# Mutating a nanobody against a Bacteroidota/Chlorobiota transposase

Target transposase, possibly a single domain: MFPSELMEYFEISKFELLCSLETRKEYWLIEFEEKNELPHGYSSLDYESKGFIGSKLIQDFPLRGKAVYLSINKRRWRHKQTGAIIKRDFTFIADGSKFTKELSDFLKDRG

Starting nanobody, numbered sequentially along its chain: QVQLVESGGGLVQAGGSLRLSCAASRRLSSDSTVAWFRQAPGKEREFVAKIFWDVGLATYGDSVKGRFTISRDNAEYLVYLQMDSLKPEDTAVYYCAAVELLNGTSYSENYDYWGQGTQVTVSS

The site spans target strands and neighboring loops. It offers hydrophobic side chains, including Tyr27, Leu29, Phe52, Ile53, Leu57 and Tyr69, alongside the acidic Glu16, Glu22 and Glu31. The nanobody meets it with CDR2, CDR3 and part of the framework.

All structures and effects here come from computation, not experiment. Every mutation is in the binder, and each variant is compared with its parent, the best design so far.

## Leu102 to Gln, Asn103 to Pro

What do an amide and a proline do in CDR3?

They are predicted to diminish binding. In the parent, Leu102 rests against target Ile53, while Asn103 touches target Ser55 and Lys56 and hydrogen bonds to the Ser55 backbone. The variant cannot be placed reliably, perhaps because proline restricts the loop or glutamine suits Ile53 poorly.

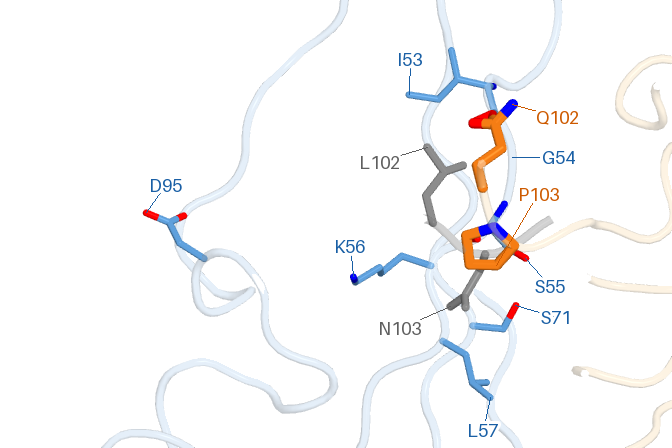
Leu102 to Gln and Asn103 to Pro near target Ile53 and Ser55, with old side chains gray, new ones orange and target residues blue. In every panel, a dashed line is a polar contact in that particular model; a bond that most other predictions lack is treated as absent in the text.

## Lys50 to Asp, Leu102 to Met

How does a CDR2 charge reversal fare alongside a CDR3 methionine?

Predicted binding is much weaker, with no dependable pose. Binder Lys50 forms a salt bridge with target Glu31, which aspartate would probably repel. Methionine also alters the side chain facing target Ile53, so either mutation could contribute.

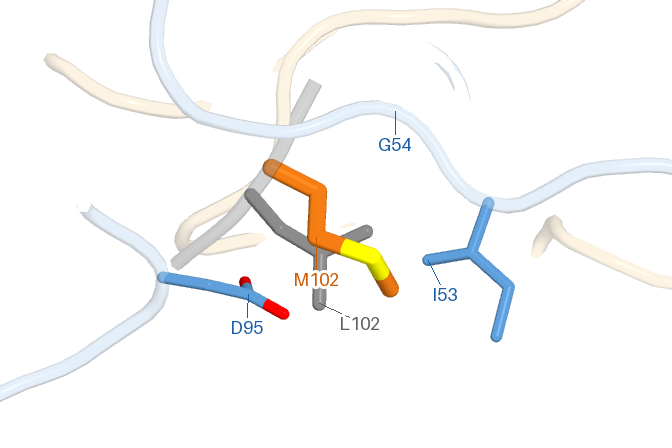
Leu102 to Met near target Ile53 and Gly54.

## Thr105 to Ala, Tyr107 to Asp

What if two CDR3 side chains shrink?

The pair is predicted to be damaging, and the binder's position becomes uncertain. Thr105 lies against target Ile53 and Tyr107 against target Phe52. Alanine and aspartate offer less surface to cover these hydrophobic residues, a plausible cause.

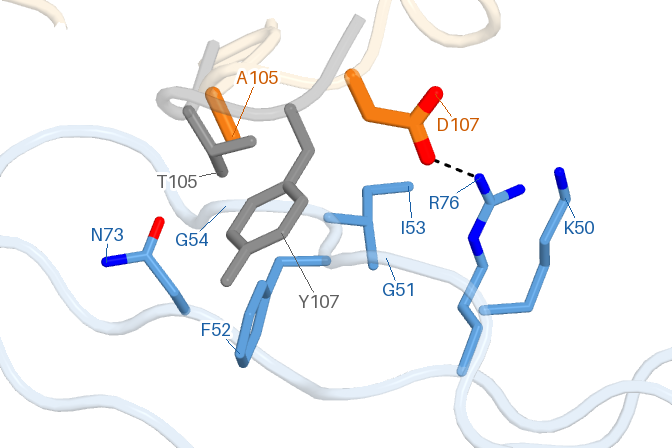
Thr105 to Ala and Tyr107 to Asp near target Phe52 and Ile53.

## Ala58 to Thr, Glu109 to Asp

Do a larger CDR2 residue and a shorter CDR3 acid matter?

Predicted binding is weaker, and no clear pose emerges. Ala58 only grazes target Leu18 and Tyr27, as Glu109 does target Lys50, Gly51 and Arg76. Such faint contacts do not explain the result.

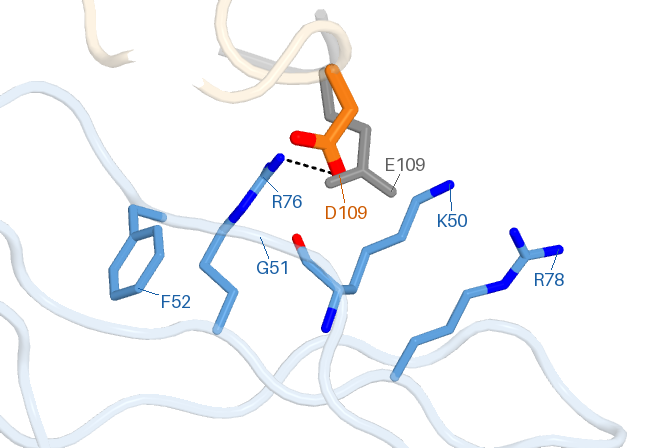
Glu109 to Asp near target Lys50, Gly51 and Arg76.

## Leu102 to Gln, Asn103 to Phe

What happens when the CDR3 glutamine has an aromatic neighbor?

This is predicted to diminish binding sharply, leaving the pose unresolved. Phenylalanine is bulkier than Asn103 and has no polar group to offer target Ser55. Glutamine again replaces the leucine on target Ile53, so its own effect remains unknown.

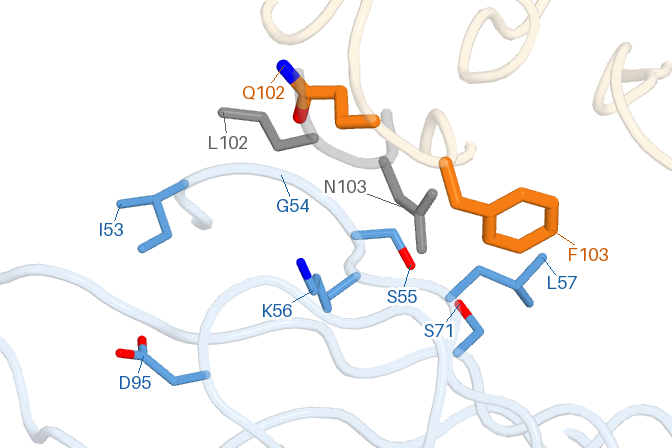
Leu102 to Gln and Asn103 to Phe near target Ile53, Ser55 and Lys56.

## Asp31 to Gln, Tyr107 to Leu

Can CDR1 give up a charge while CDR3 gives up a ring?

The combination is predicted to be damaging, with no trustworthy placement. Asp31 has no consistent target partner in the parent. Leucine stays hydrophobic but may fit target Phe52 less well than the flat ring of Tyr107.

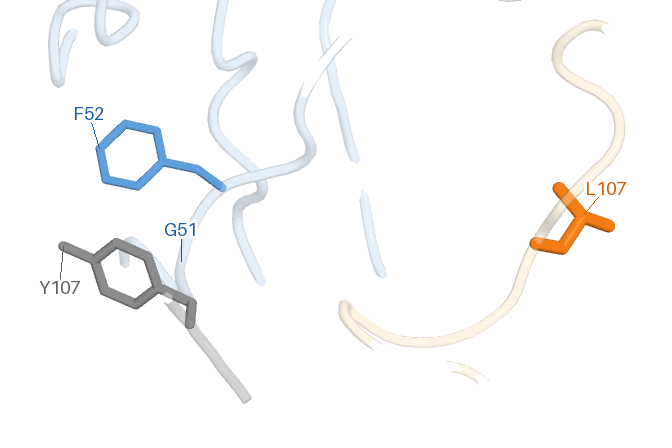
Tyr107 to Leu near target Gly51 and Phe52.

## Leu102 to Arg, Thr105 to Val

How do a positive charge and a lost hydroxyl affect CDR3?

Predicted binding is weaker, and the arrangement is uncertain. Both parent residues lean on target Ile53. Valine keeps threonine's shape without its hydrogen bonding, while a long, charged arginine may be awkward beside isoleucine.

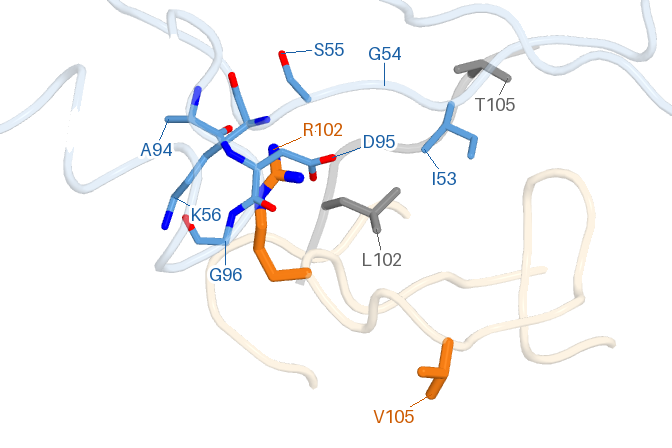
Leu102 to Arg and Thr105 to Val near target Ile53 and Gly54.

## Tyr107 to Arg, Glu109 to Asp

What comes of an arginine and a shorter acid late in CDR3?

Together they are predicted to diminish binding, and the model settles on no pose. Arginine removes the aromatic ring facing target Phe52. Aspartate shortens the reach toward target Lys50, although the parent hardly makes that contact.

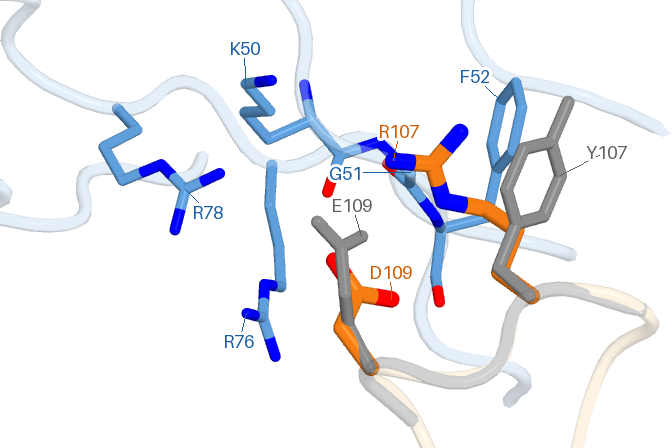
Tyr107 to Arg and Glu109 to Asp near target Lys50, Phe52 and Arg76.

## Lys50 to Arg, Leu57 to Arg

How does CDR2 respond to two arginines?

They are predicted to be severely damaging, with no reliable complex. Arg50 keeps the charge that pairs with target Glu31 but changes its geometry. Arg57 puts a charge where leucine nestles against target Tyr27 and Tyr69, possibly spoiling a close hydrophobic fit.

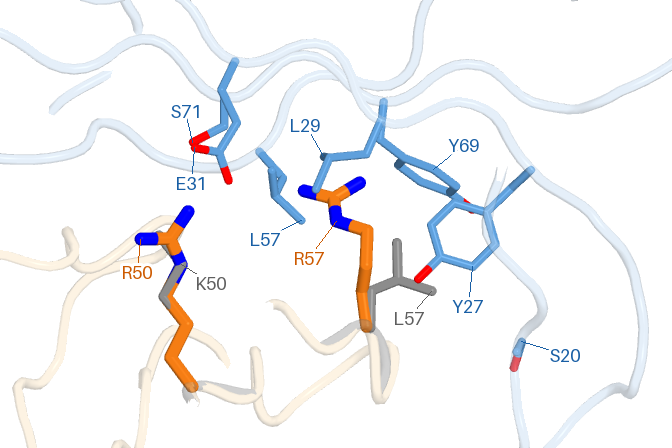
Lys50 to Arg and Leu57 to Arg near target Tyr27, Glu31 and Tyr69.

## Phe52 to Tyr, Tyr107 to Phe

What if CDR2 gains a hydroxyl and CDR3 loses one?

Predicted binding is weaker, and the pose is in doubt. Binder Phe52 contacts target Leu57, and binder Tyr107 contacts target Phe52. Both rings survive, so hydroxyl placement may matter, though these contacts do not show how.

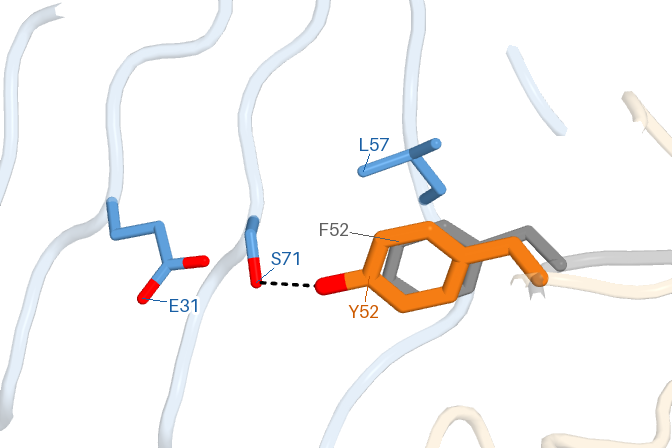
Phe52 to Tyr near target Glu31, Leu57 and Ser71.

## Val55 to Arg, Asn103 to Thr

What do a CDR2 arginine and a CDR3 threonine bring?

The pair is predicted to boost binding and becomes the parent. Val55 only brushes target Leu57 and Tyr69, whereas the longer arginine lies on Tyr69 and hydrogen bonds to target Gln59. Thr103 keeps asparagine's contacts, adds a backbone-to-backbone hydrogen bond with target Ser55 and reaches target Leu57. Elsewhere, binder Asp31 meets target Lys56, while binder Thr105 leaves target Ile53. The new hydrogen bonds may both help.

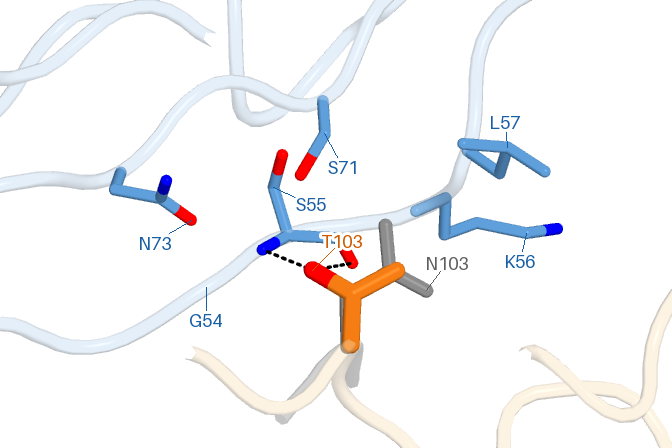
Asn103 to Thr near target Ser55, Lys56 and Leu57.

## Leu57 to Ile, Thr103 to Pro

How do a CDR2 isomer and a CDR3 proline fare?

Predicted binding is far weaker, with no convincing pose. Proline lacks both a hydroxyl and a backbone NH, which could disrupt Thr103's bonding to target Ser55. Isoleucine branches closer to the backbone than leucine and may fit target Tyr27 and Tyr69 poorly.

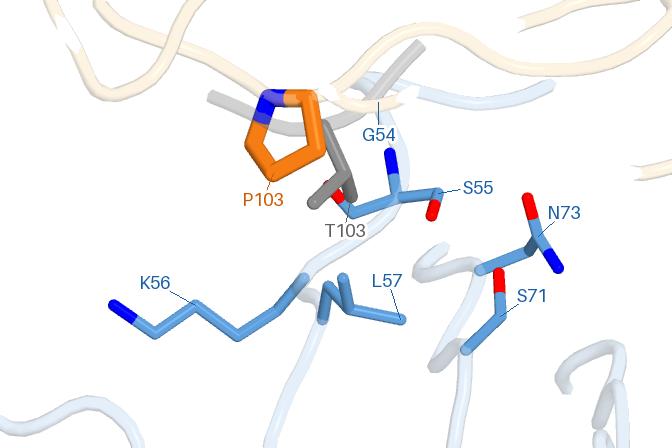
Thr103 to Pro near target Ser55, Leu57 and Ser71.

## Leu102 to Val, Asn110 to Asp

What follows from a smaller hydrophobe and an extra acid in CDR3?

They are predicted to be advantageous, and both are carried forward. Leu102 spans target Ile53 to Ser55, while valine touches only Gly54. Asn110 skims target Phe52 and Ile53, but Asp110 sits against target Gly51 and Phe52, hydrogen bonds to the Phe52 backbone and forms a salt bridge with target Arg76. Binder Thr103 trades packing on target Ser55 and Lys56 for a hydrogen bond to target Ser71. The added polar contacts plausibly outweigh the lost packing.

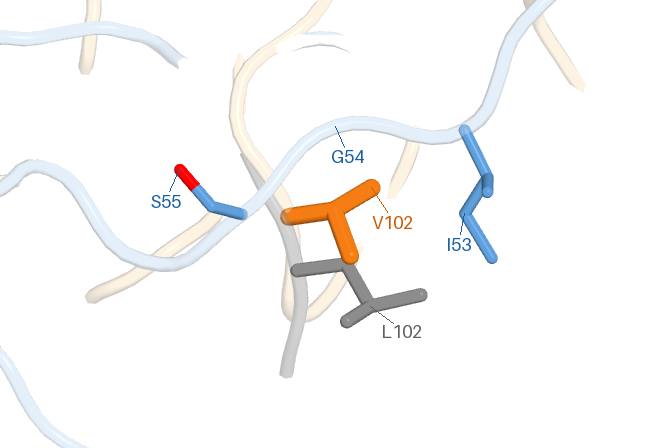
Leu102 to Val near target Ile53, Gly54 and Ser55.

## Asp31 to Ile, Leu101 to Met

What do isoleucine in CDR1 and methionine in CDR3 change?

They are predicted to diminish binding greatly. In this parent, Asp31 forms a salt bridge with target Lys56, which Leu101 grazes. Neither replacement keeps a steady contact. Binder Val102 also leaves target Gly54, and Thr103 loses hydrogen bonds to target Ser55 and Ser71, suggesting that the disturbance spreads along CDR3.

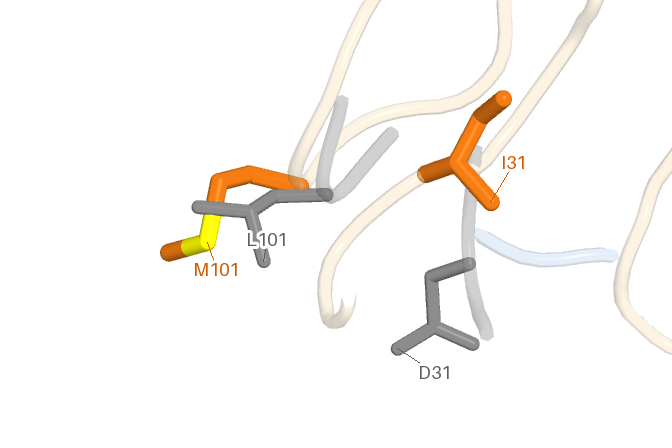
Asp31 to Ile and Leu101 to Met, with no target residue near enough to draw.

## Phe52 to Tyr, Gly56 to Leu

How does CDR2 handle added bulk at two positions?

Predicted binding is much weaker, and the variant has no secure placement. Binder Phe52 now sits against target Leu29 and Leu57, where a hydroxyl may be unwelcome. Gly56 scarcely reaches target Glu22, but leucine could restrict a backbone turn that glycine allows.

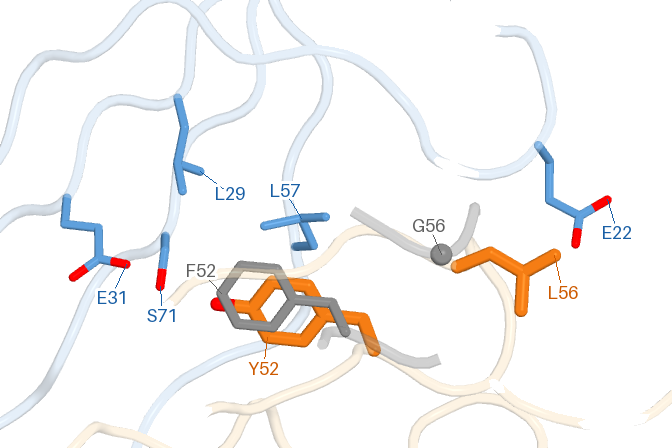
Phe52 to Tyr and Gly56 to Leu near target Glu22, Leu29 and Leu57.

## Lys50 to Arg, Leu57 to Ile

What about two conservative swaps in CDR2?

These are predicted to be highly damaging, and no firm pose results. Binder Lys50 pairs with target Glu31, and binder Leu57 fits against target Tyr27, Leu57 and Tyr69. Charge and hydrophobicity are preserved, so shape probably matters at one or both positions.

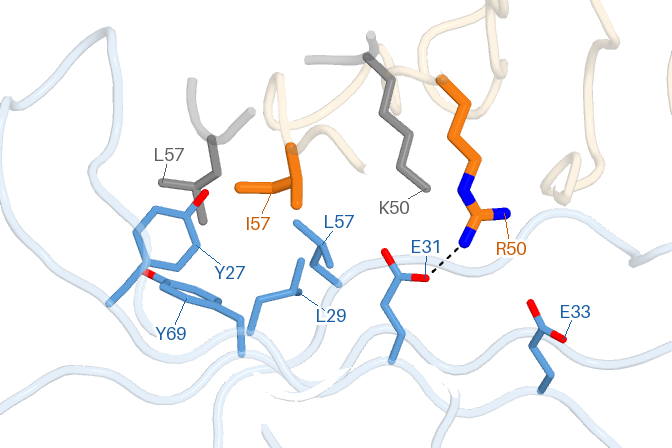
Lys50 to Arg and Leu57 to Ile near target Tyr27, Glu31 and Tyr69.

## Thr59 to Glu, Glu109 to Pro

What if CDR2 gains an acid while CDR3 trades one for proline?

This is predicted to diminish binding steeply, and the pose shifts. Thr59 touches target Lys14 and Leu29. Glu59 keeps Leu29 and hydrogen bonds to target Ser71, but approaches the like-charged target Glu31. Pro109 forfeits glutamate's salt bridge with target Lys50 and its hydrogen bond to the target Gly51 backbone. Binder Asp31 also loses target Lys56. Poorer charge matching is a likely cause.

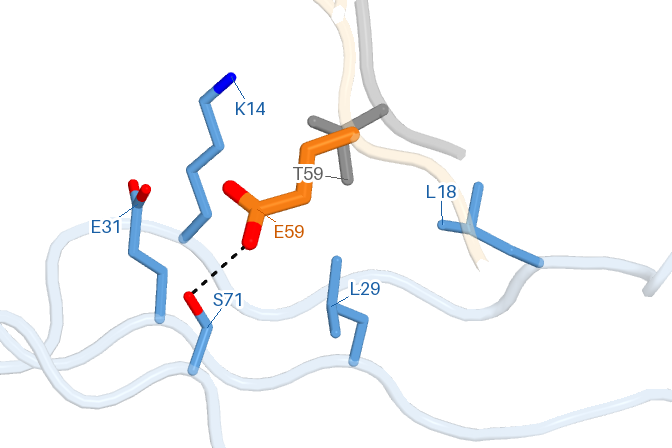
Thr59 to Glu near target Lys14, Leu29, Glu31 and Ser71.

## Leu101 to Phe, Ser106 to Asp

How do an added ring and an added acid affect CDR3?

Predicted binding is stronger, and both mutations are kept. Position 101 stays peripheral, grazing target Ser55 instead of Lys56. Ser106 has no regular partner, whereas Asp106 forms a salt bridge with target Lys14, and binder Thr59 gains hydrogen bonds to target Lys14 and Glu16. These gains appear to offset Asp106's closeness to target Glu31. Target Lys14 also exchanges one like-charged binder neighbor, Lys65, for another, Lys50.

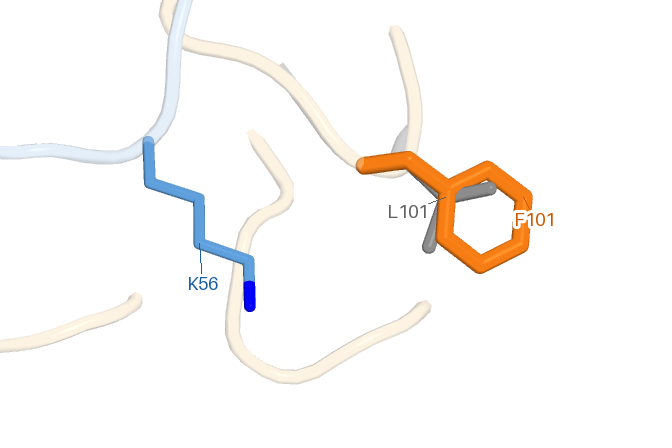
Leu101 to Phe near target Lys56.

## What this target wants from a binder

The last variant is the best overall, with a confidently modelled interface and far stronger predicted binding than the start. It carries Arg55, Phe101, Val102, Thr103, Asp106 and Asp110.

Final nanobody: QVQLVESGGGLVQAGGSLRLSCAASRRLSSDSTVAWFRQAPGKEREFVAKIFWDRGLATYGDSVKGRFTISRDNAEYLVYLQMDSLKPEDTAVYYCAAVEFVTGTDYSEDYDYWGQGTQVTVSS

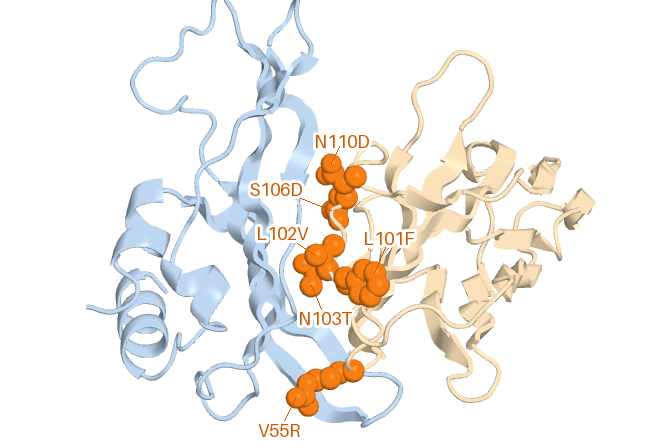
The final complex, with the target pale blue, the binder pale orange and side chains that differ from the start as orange spheres.

Because mutations come in pairs, single-position preferences are inferences. In CDR2, the predictions favor Phe52 and Leu57 on the target's hydrophobic patch of Tyr27, Leu29, Leu57 and Tyr69. Around them, binder Lys50 pairs with target Glu31, Arg55 reaches target Gln59, and a small, neutral Thr59 bonds to target Lys14 and Glu16. Framework Lys65 and Arg72, never varied, meet target Glu16 and Glu22.

In CDR3, the predictions favor a compact Val102, a hydrogen-bonding Thr103 beside target Ser55 and Ser71, and Tyr107 against target Phe52 and Glu33. Acids suit binder positions 106, 109 and 110, facing target Lys14, Lys50 and the Phe52 backbone respectively, as well as CDR1 position 31 near target Lys56.

The predictions argue against acids at binder positions 50 or 59, proline at 103 or 109, and even conservative replacements at 50, 52, 57 and 107.